Substitutions in a nanobody against the NIF3/CutA domain of Bsu YqfO

A helical isoleucine, with an aspartate beside it, lay at the center of the site on this bacterial target, the NIF3/CutA domain of Bsu YqfO. The binder was a 123-residue nanobody. All structures and outcomes below are predictions from a structural model, plausible but never verified by measurement.

Target sequence: MVQISFYVPEIDLEIVKNAMFDAGAGRYNNYEQCAWQTIGMGQFKPIGDAHPTIGLLDKLEVIKEYKVEMICTDDHLPRALEAMKFAHPYEEIAYTVIKMENQ

Starting nanobody: QVQLQESGGGLVQAGSSLRLACAATGSISSFYRIGWYRQAPGKQRGMVAIIRKRDKILYADSVKGRFTISRDNAKNTVYLQMNSLKPEDTATYYCHAVKLDPGGDYLEAVEYWGQGTQVTVSS

Backbone model:
């Protein structure tokens, strides 16, 4: 078992969550579509050769984002990450994968 | 303000094809995303197909391989080619667009919806 955490603009939240659920993330026993989310303000400044989906080179951008957390089995993890990356609006995605103890 | 107008809906038999069009005011190349949602009676509105920046396309699983989204920037029009239609595809189809507004303290998403076009697929 792992926990997947990622950040996503508010307007893209449900699209990315649903893609990951369809790929097998957020399943535990007899429950599916399991996720936790919290709203916040994300920020970034595209620089250099960046090709930003959102914002302009050399300008600090601030946008409403959710931090999303899902659990995932190790065997679903590759497909879940692929689904997240395909559905996510950004070229570079801020995410982490953490192993859960006793799993 | 962006205005969206759908066309091309109708009543067809299962296995048929339809092509929907969404005409937009303004340049669609500046949109954060544009595409199609649908809503059947008693159900939630759901994503069907969207075009994002750099022509990155996402489809709902239920329509992959049957529906194709495309756009014509010169005509400011987005198309949904619907092949192998099933009764389950019966819904009101809405054009949906998102623009990002940089004018405040942070970027805000502004959503635009068309009025919808009915697609009815009989068995």
């Amino acid at each position: 078992m792992v926990q997947i955490s990622f950040y996503v603009p508010e307007i893209d939240l449900e699209i990315v969550k649903n893609a990951m659920f369809d790929a097998g993330a957020g399943r535990y026993n007899n429950y599916e579509q399991c996720a936790w989310q919290t709203i916040g303000m994300g920020q970034f400044k595209p620089i250099g050769d960046a090709h930003p989906t959102i914002g302009l080179l050399d300008k600090l951008e601030v946008i409403k984002e959710y931090k999303v957390e899902m659990i995932c089995t190790d065997d679903h993890l590759p497909r879940a990450l692929e689904a997240m990356k395909f559905a996510h609006p950004y070229e570079e995605i801020a995410y982490t994968v953490i192993k859960m103890e006793n799993q | 303000q962006v205005q969206l107008q759908e066309s091309g809906g109708g009543l067809v038999q299962a296995g048929s094809s339809l092509r929907l069009a969404c005409a937009a005011t303004g340049s669609i190349s500046s949109f954060y995303r544009i595409g199609w949602y649908r809503q059947a009676p008693g159900k939630q509105r759901g994503m069907v197909a969207i075009i994002r920046k750099r022509d990155k396309i996402l489809y709902a699983d239920s329509v992959k391989g049957r529906f194709t989204i495309s756009r014509d920037n010169a005509k400011n029009t987005v198309y949904l080619q619907m092949n192998s239609l099933k009764p389950e595809d019966t819904a009101t189809y809405y054009c949906h667009a998102v623009k990002l507004d940089p004018g405040g303290d942070y970027l805000e998403a502004v959503e635009y919806w068309g009025q919808g076009t009915q697609v009815t697929v009989s068995s």

Numbering is sequential along each chain and follows no antibody scheme. At the start, binder Y32 and R33 in CDR1 met that pair, target I11 and D12. CDR2 reached target F86 and A87, and CDR3 lay against the strand carrying target V62 and I63. Each mutant was made from, and compared with, the template, meaning the best design so far.

Mutant 1. Binding was examined for P102->D with L107->I, both in CDR3, and the predicted result was a gain over the template. P102 had no steady contact, whereas D102 formed a salt bridge with target K59, though near the like charge of E61. I107 kept the backbone hydrogen bond to target V62 and the packing on I63, and added I54 and E61. Either substitution could have helped, and both were carried forward.

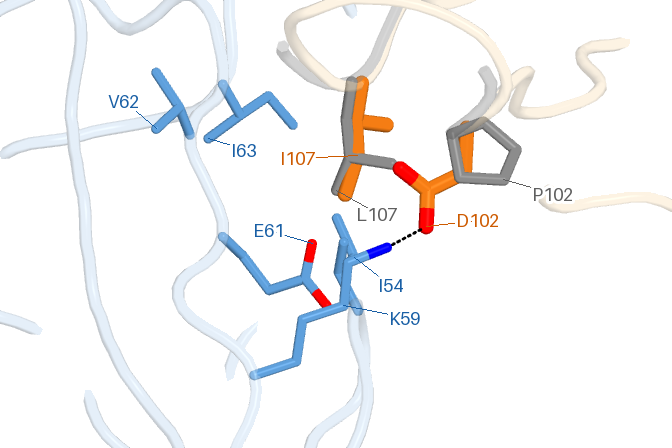
P102->D and L107->I beside target I54, K59, E61, V62 and I63, with old side chains gray, new ones orange and target residues blue. Only one of the repeated predictions is pictured each time, with dashes for its possible hydrogen bonds; the text follows the consensus of the predictions, so the two can differ.

Mutant 2. Against the template, R54->T in CDR2 was predicted to make a better binder. R54 had hydrogen-bonded to the backbone of target H51, while T54 only grazed T53. Binder R52 gained a salt bridge with target D12 and packing on P89, and binder K56 replaced it on the backbone of target F86. Removing the long cation may have let these neighbors settle. This became the template.

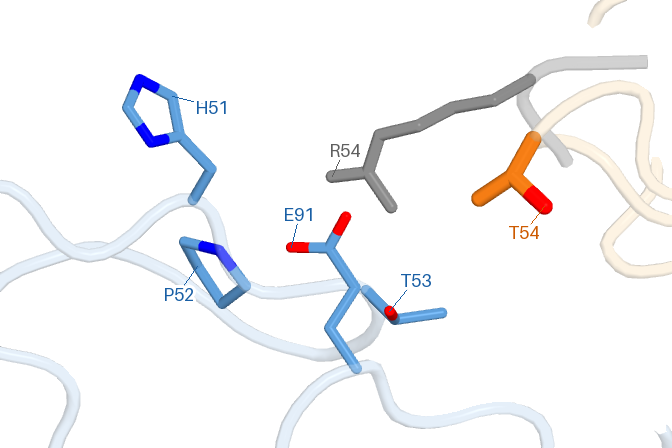
R54->T near target H51, P52, T53 and E91.

Mutant 3. The G103->D variant, in CDR3, was predicted to perform on par with the template. Neither residue held a steady target contact, so the new charge apparently had no partner. It was not kept.

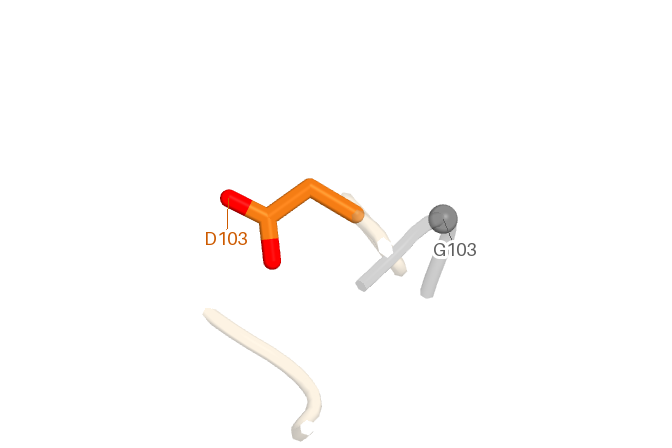
G103->D, with no target residue close enough to draw.

Mutant 4. For R52->M in CDR2 with L100->M in CDR3, the predicted binding verdict was unfavorable. M52 packed on target A87 but could not reproduce arginine's salt bridge to D12 or its hydrogen bond to the A87 backbone. M100 only brushed target I11 and I54, where leucine had packed on I54. The lost polar contacts were a plausible cause, and the template stood.

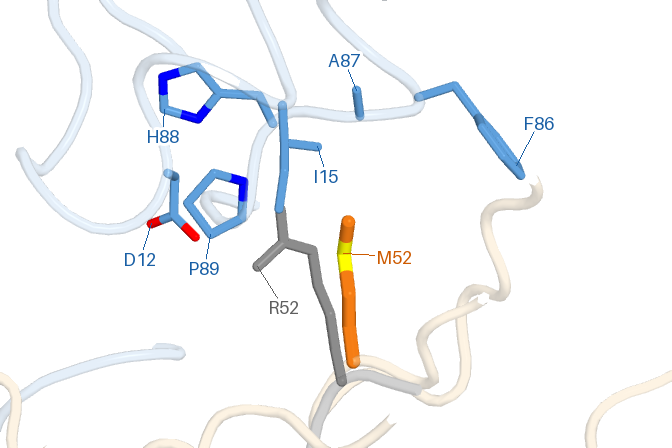
R52->M near target D12, I15, A87 and P89.

Mutant 5. With Y106->W, I107->K and A109->V in CDR3, the binder ended up binding worse in the prediction. W106 still packed on target M41 and V62, and V109 on I11. K107 lost isoleucine's packing and its backbone bond to target V62, and brought a positive charge near K59. That made it the likeliest cause, though it was not tested alone. None was kept.

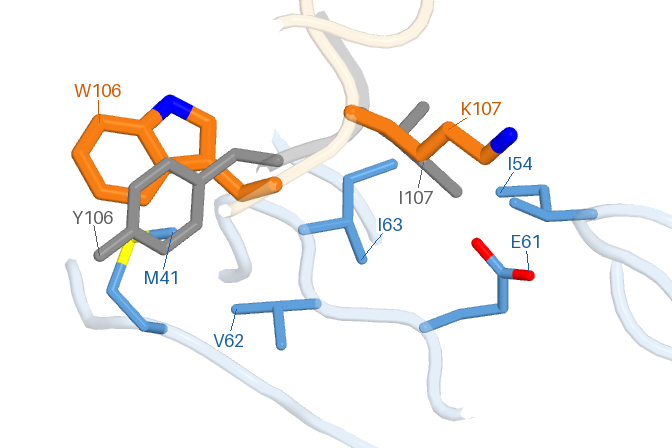
I107->K and Y106->W near target M41, I54, E61, V62 and I63.

Mutant 6. The D105->P form, in CDR3, performed on a par with the template in the model. Both residues made only glancing contact with target V62, and the loop seemed to tolerate proline's restricted backbone. The template was unchanged.

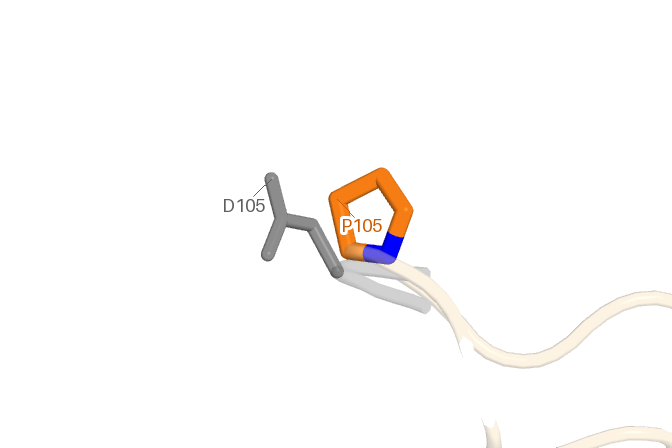
D105->P, with no target residue within drawing range.

Mutant 7. Binding was examined for R52->Y and K56->R in CDR2 with Y106->D in CDR3, and the computed result was a loss. Y52 hydrogen-bonded to target D12 but gave up the salt bridge and the contacts with A87 and P89. R56 kept lysine's backbone partners, and D106 still touched target M41 and V62, with less nonpolar surface to offer. Binder Y32 and R33 both slipped off target I11. The set was dropped.

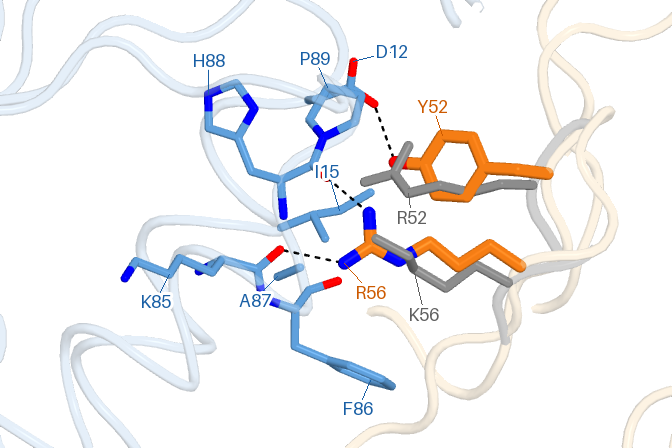
R52->Y and K56->R near target D12, F86, A87, H88 and P89.

Mutant 8. Y32->W in CDR1 with L100->I in CDR3 was predicted to leave binding about unchanged. W32 kept a hydrogen bond to target D12 and packing on I54, and traded I11 for T53, P89 and Y90. I100 packed on target I54 as leucine had. Binder D102 lost its salt bridge as the loop found new hydrogen bonds. Gains and losses may have cancelled, and the template stayed.

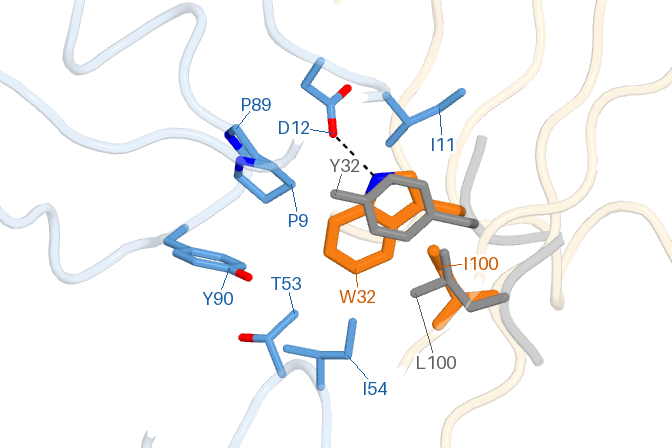
Y32->W and L100->I near target I11, D12, T53, I54, P89 and Y90.

Mutant 9. The variant with Y32->S in CDR1, I50->A in CDR2 and E111->D in CDR3 was predicted to perform far worse than the template. Small S32 merely skimmed target P89, losing tyrosine's packing on I11, D12 and I54 and its hydrogen bond to D12. A50 lost a faint contact with target I15, and D111 still packed on I11. The missing ring probably mattered most. All were discarded.

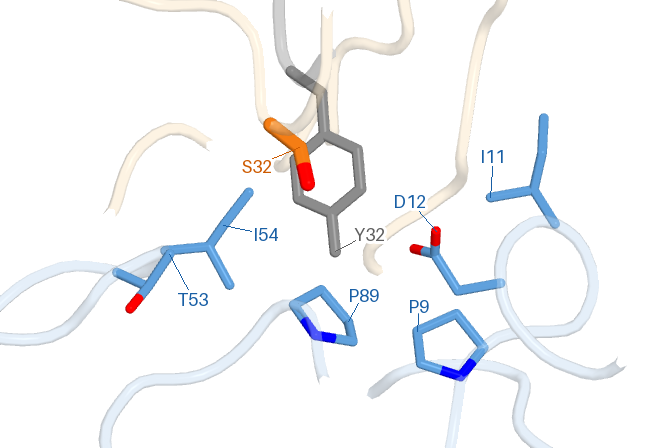
Y32->S near target I11, D12, I54 and P89.

Mutant 10. For L58->V in CDR2 with D105->P and V110->I in CDR3, the predicted verdict was favorable. The shorter V58 kept target A87 but released F86. P105 still only grazed target V62, and position 110 had no steady contact before or after. Binder framework M47 gained packing on target I15, and binder K56 moved its hydrogen bond from the backbone of target F86 to that of K85. These shifts did not clearly explain the gain. All three substitutions entered the template.

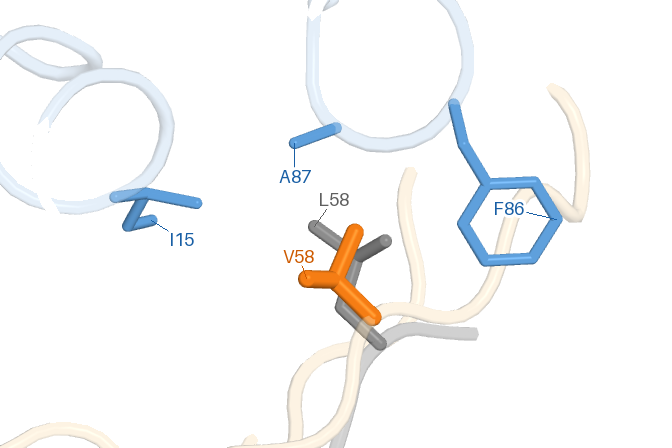
L58->V beside target I15, F86 and A87.

Mutant 11. With Y32->K in CDR1 and D102->N in CDR3, the binder was predicted to bind far worse. K32 formed a salt bridge with target D12 and packed on I11, but lost I54. Neutral N102 kept a backbone hydrogen bond to target K59 without the salt bridge. The new ion pair apparently could not make up for losing the ring and the old pair. Neither was kept.

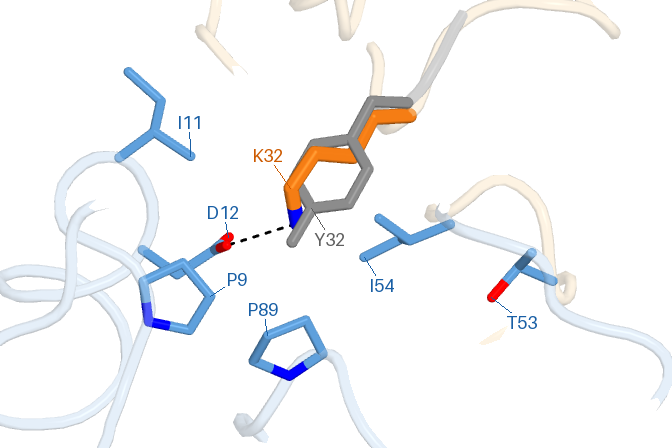
Y32->K near target I11, D12 and I54.

Mutant 12. The form carrying Y32->R in CDR1 and I107->F in CDR3 performed far worse than the template in the model. R32 paired with target D12 but lost tyrosine's packing. The bulkier F107 lay on target I54, G55 and E61, giving up I63 and the backbone bond to V62, and binder D102 left target K59. Both loops were disturbed, so either substitution could have been responsible. The template stood.

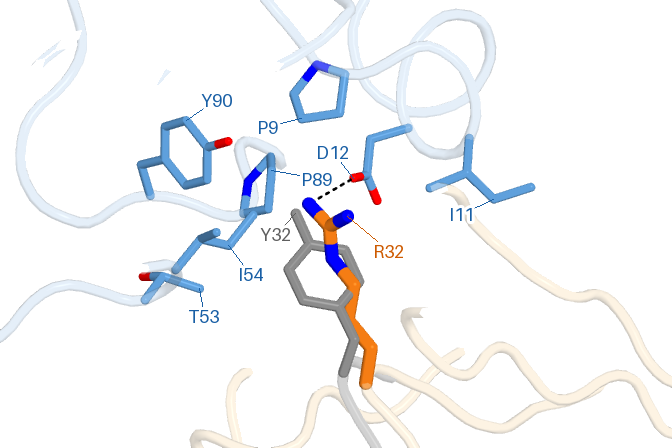
Y32->R near target I11, D12, I54 and Y90.

Mutant 13. Binding was examined for L100->M alone, in CDR3, and the predicted result was parity. Methionine, also nonpolar, packed on target I54 as leucine had. This pointed to R52->M as the cause of the loss in mutant 4, although the template had since changed. Leucine was retained.

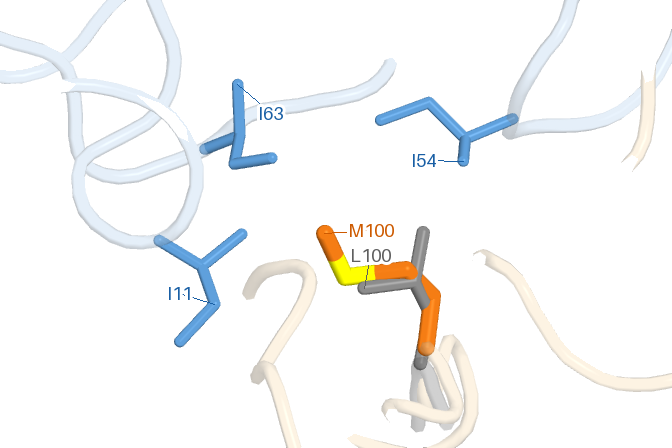
L100->M near target I11, I54 and I63.

Mutant 14. I57->F in CDR2 with V98->L in CDR3 was predicted to make a poorer binder. Position 57 stayed at the fringe of target F86. L98 packed on target I11 as valine had, but binder R33 and E111 lost their packing there, suggesting that the longer side chain crowded them. The pair was dropped.

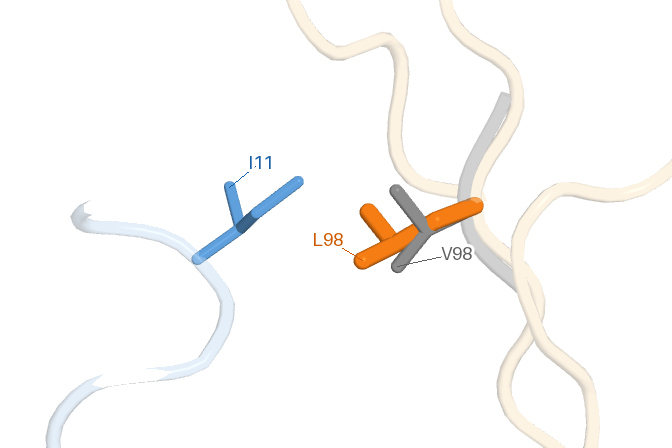
V98->L beside target I11.

Mutant 15. The K56->R variant, in CDR2, was predicted to perform on par with the template. Arginine kept the hydrogen bond to the backbone of target K85 and exchanged the one to H88 for packing on F86. Either cation seemed acceptable, which shifted suspicion in mutant 7 to its other substitutions. Lysine stayed.

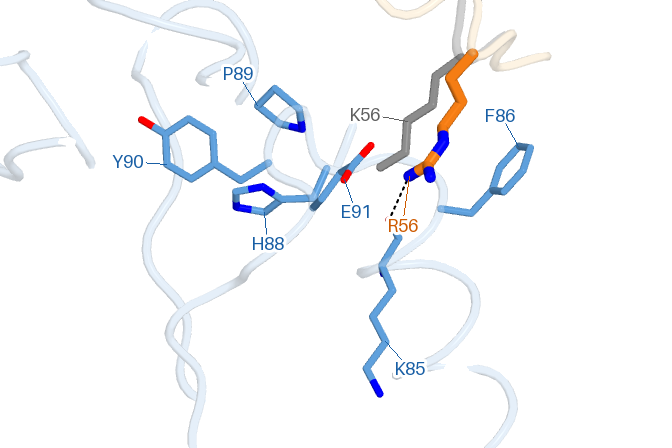
K56->R near target K85, F86 and H88.

Mutant 16. For Y32->F, R52->Q and I107->T, one in each CDR, the predicted verdict was strongly unfavorable. The model could not place this binder reliably, so no new contacts could be read. Chemically, the substitutions removed a hydroxyl and a positive charge that had both engaged target D12, and reduced the nonpolar bulk facing I63. Their separate effects were unknown, and none was kept.

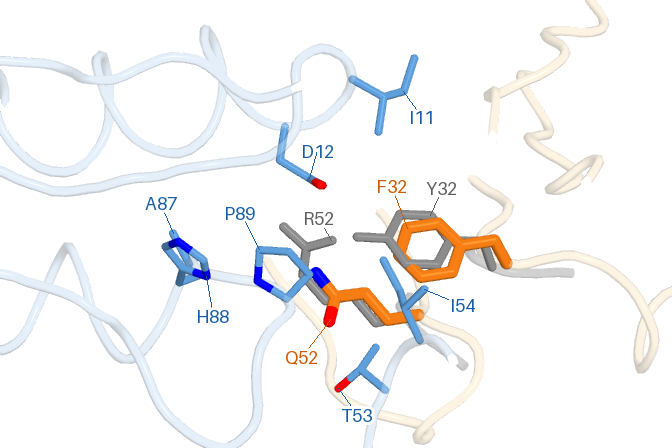
Y32->F and R52->Q near target I11, D12, A87 and P89.

The best design was mutant 10, which carried R54->T, L58->V, P102->D, D105->P, L107->I and V110->I. It was predicted to bind far better than the starting nanobody, with a confidently modelled interface.

Final nanobody: QVQLQESGGGLVQAGSSLRLACAATGSISSFYRIGWYRQAPGKQRGMVAIIRKTDKIVYADSVKGRFTISRDNAKNTVYLQMNSLKPEDTATYYCHAVKLDDGGPYIEAIEYWGQGTQVTVSS

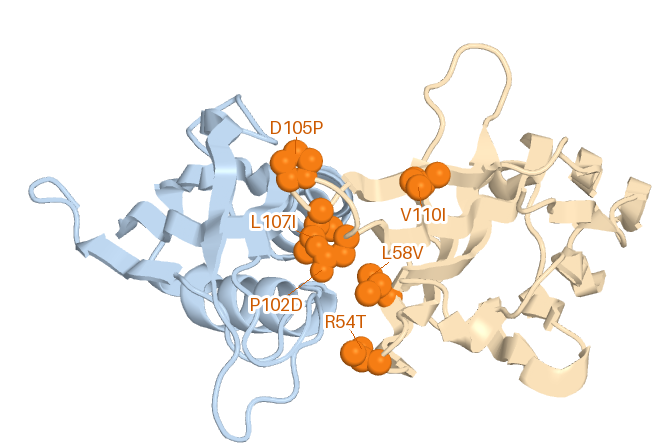
The whole final complex, with the target pale blue, the binder pale orange and side chains that differ from the start as orange spheres.

The predictions favored a binder that enclosed target I11 and D12. At binder position 32 this meant an aromatic hydrogen-bond donor, tyrosine or possibly tryptophan. Binder R33 and R52 supplied salt bridges to target D12, while V98, A109 and E111 packed around I11. In CDR2, the predictions favored threonine over arginine at 54 and accepted either lysine or arginine at 56, facing the target backbone near K85. In CDR3, the preferred design had aspartate at 102 opposite target K59, a nonpolar residue at 100 on I54, tyrosine at 106 on M41, and isoleucine at 107 on I63 with its backbone bonded to V62.

The changes to avoid, mostly inferred from combined substitutions, were small or charged residues at binder position 32, loss of the arginine at 52, extra bulk at 98, and charged, polar or aromatic replacements at 107. Binder positions 103 and 105 had little or no target contact, and single substitutions there left predicted binding about the same.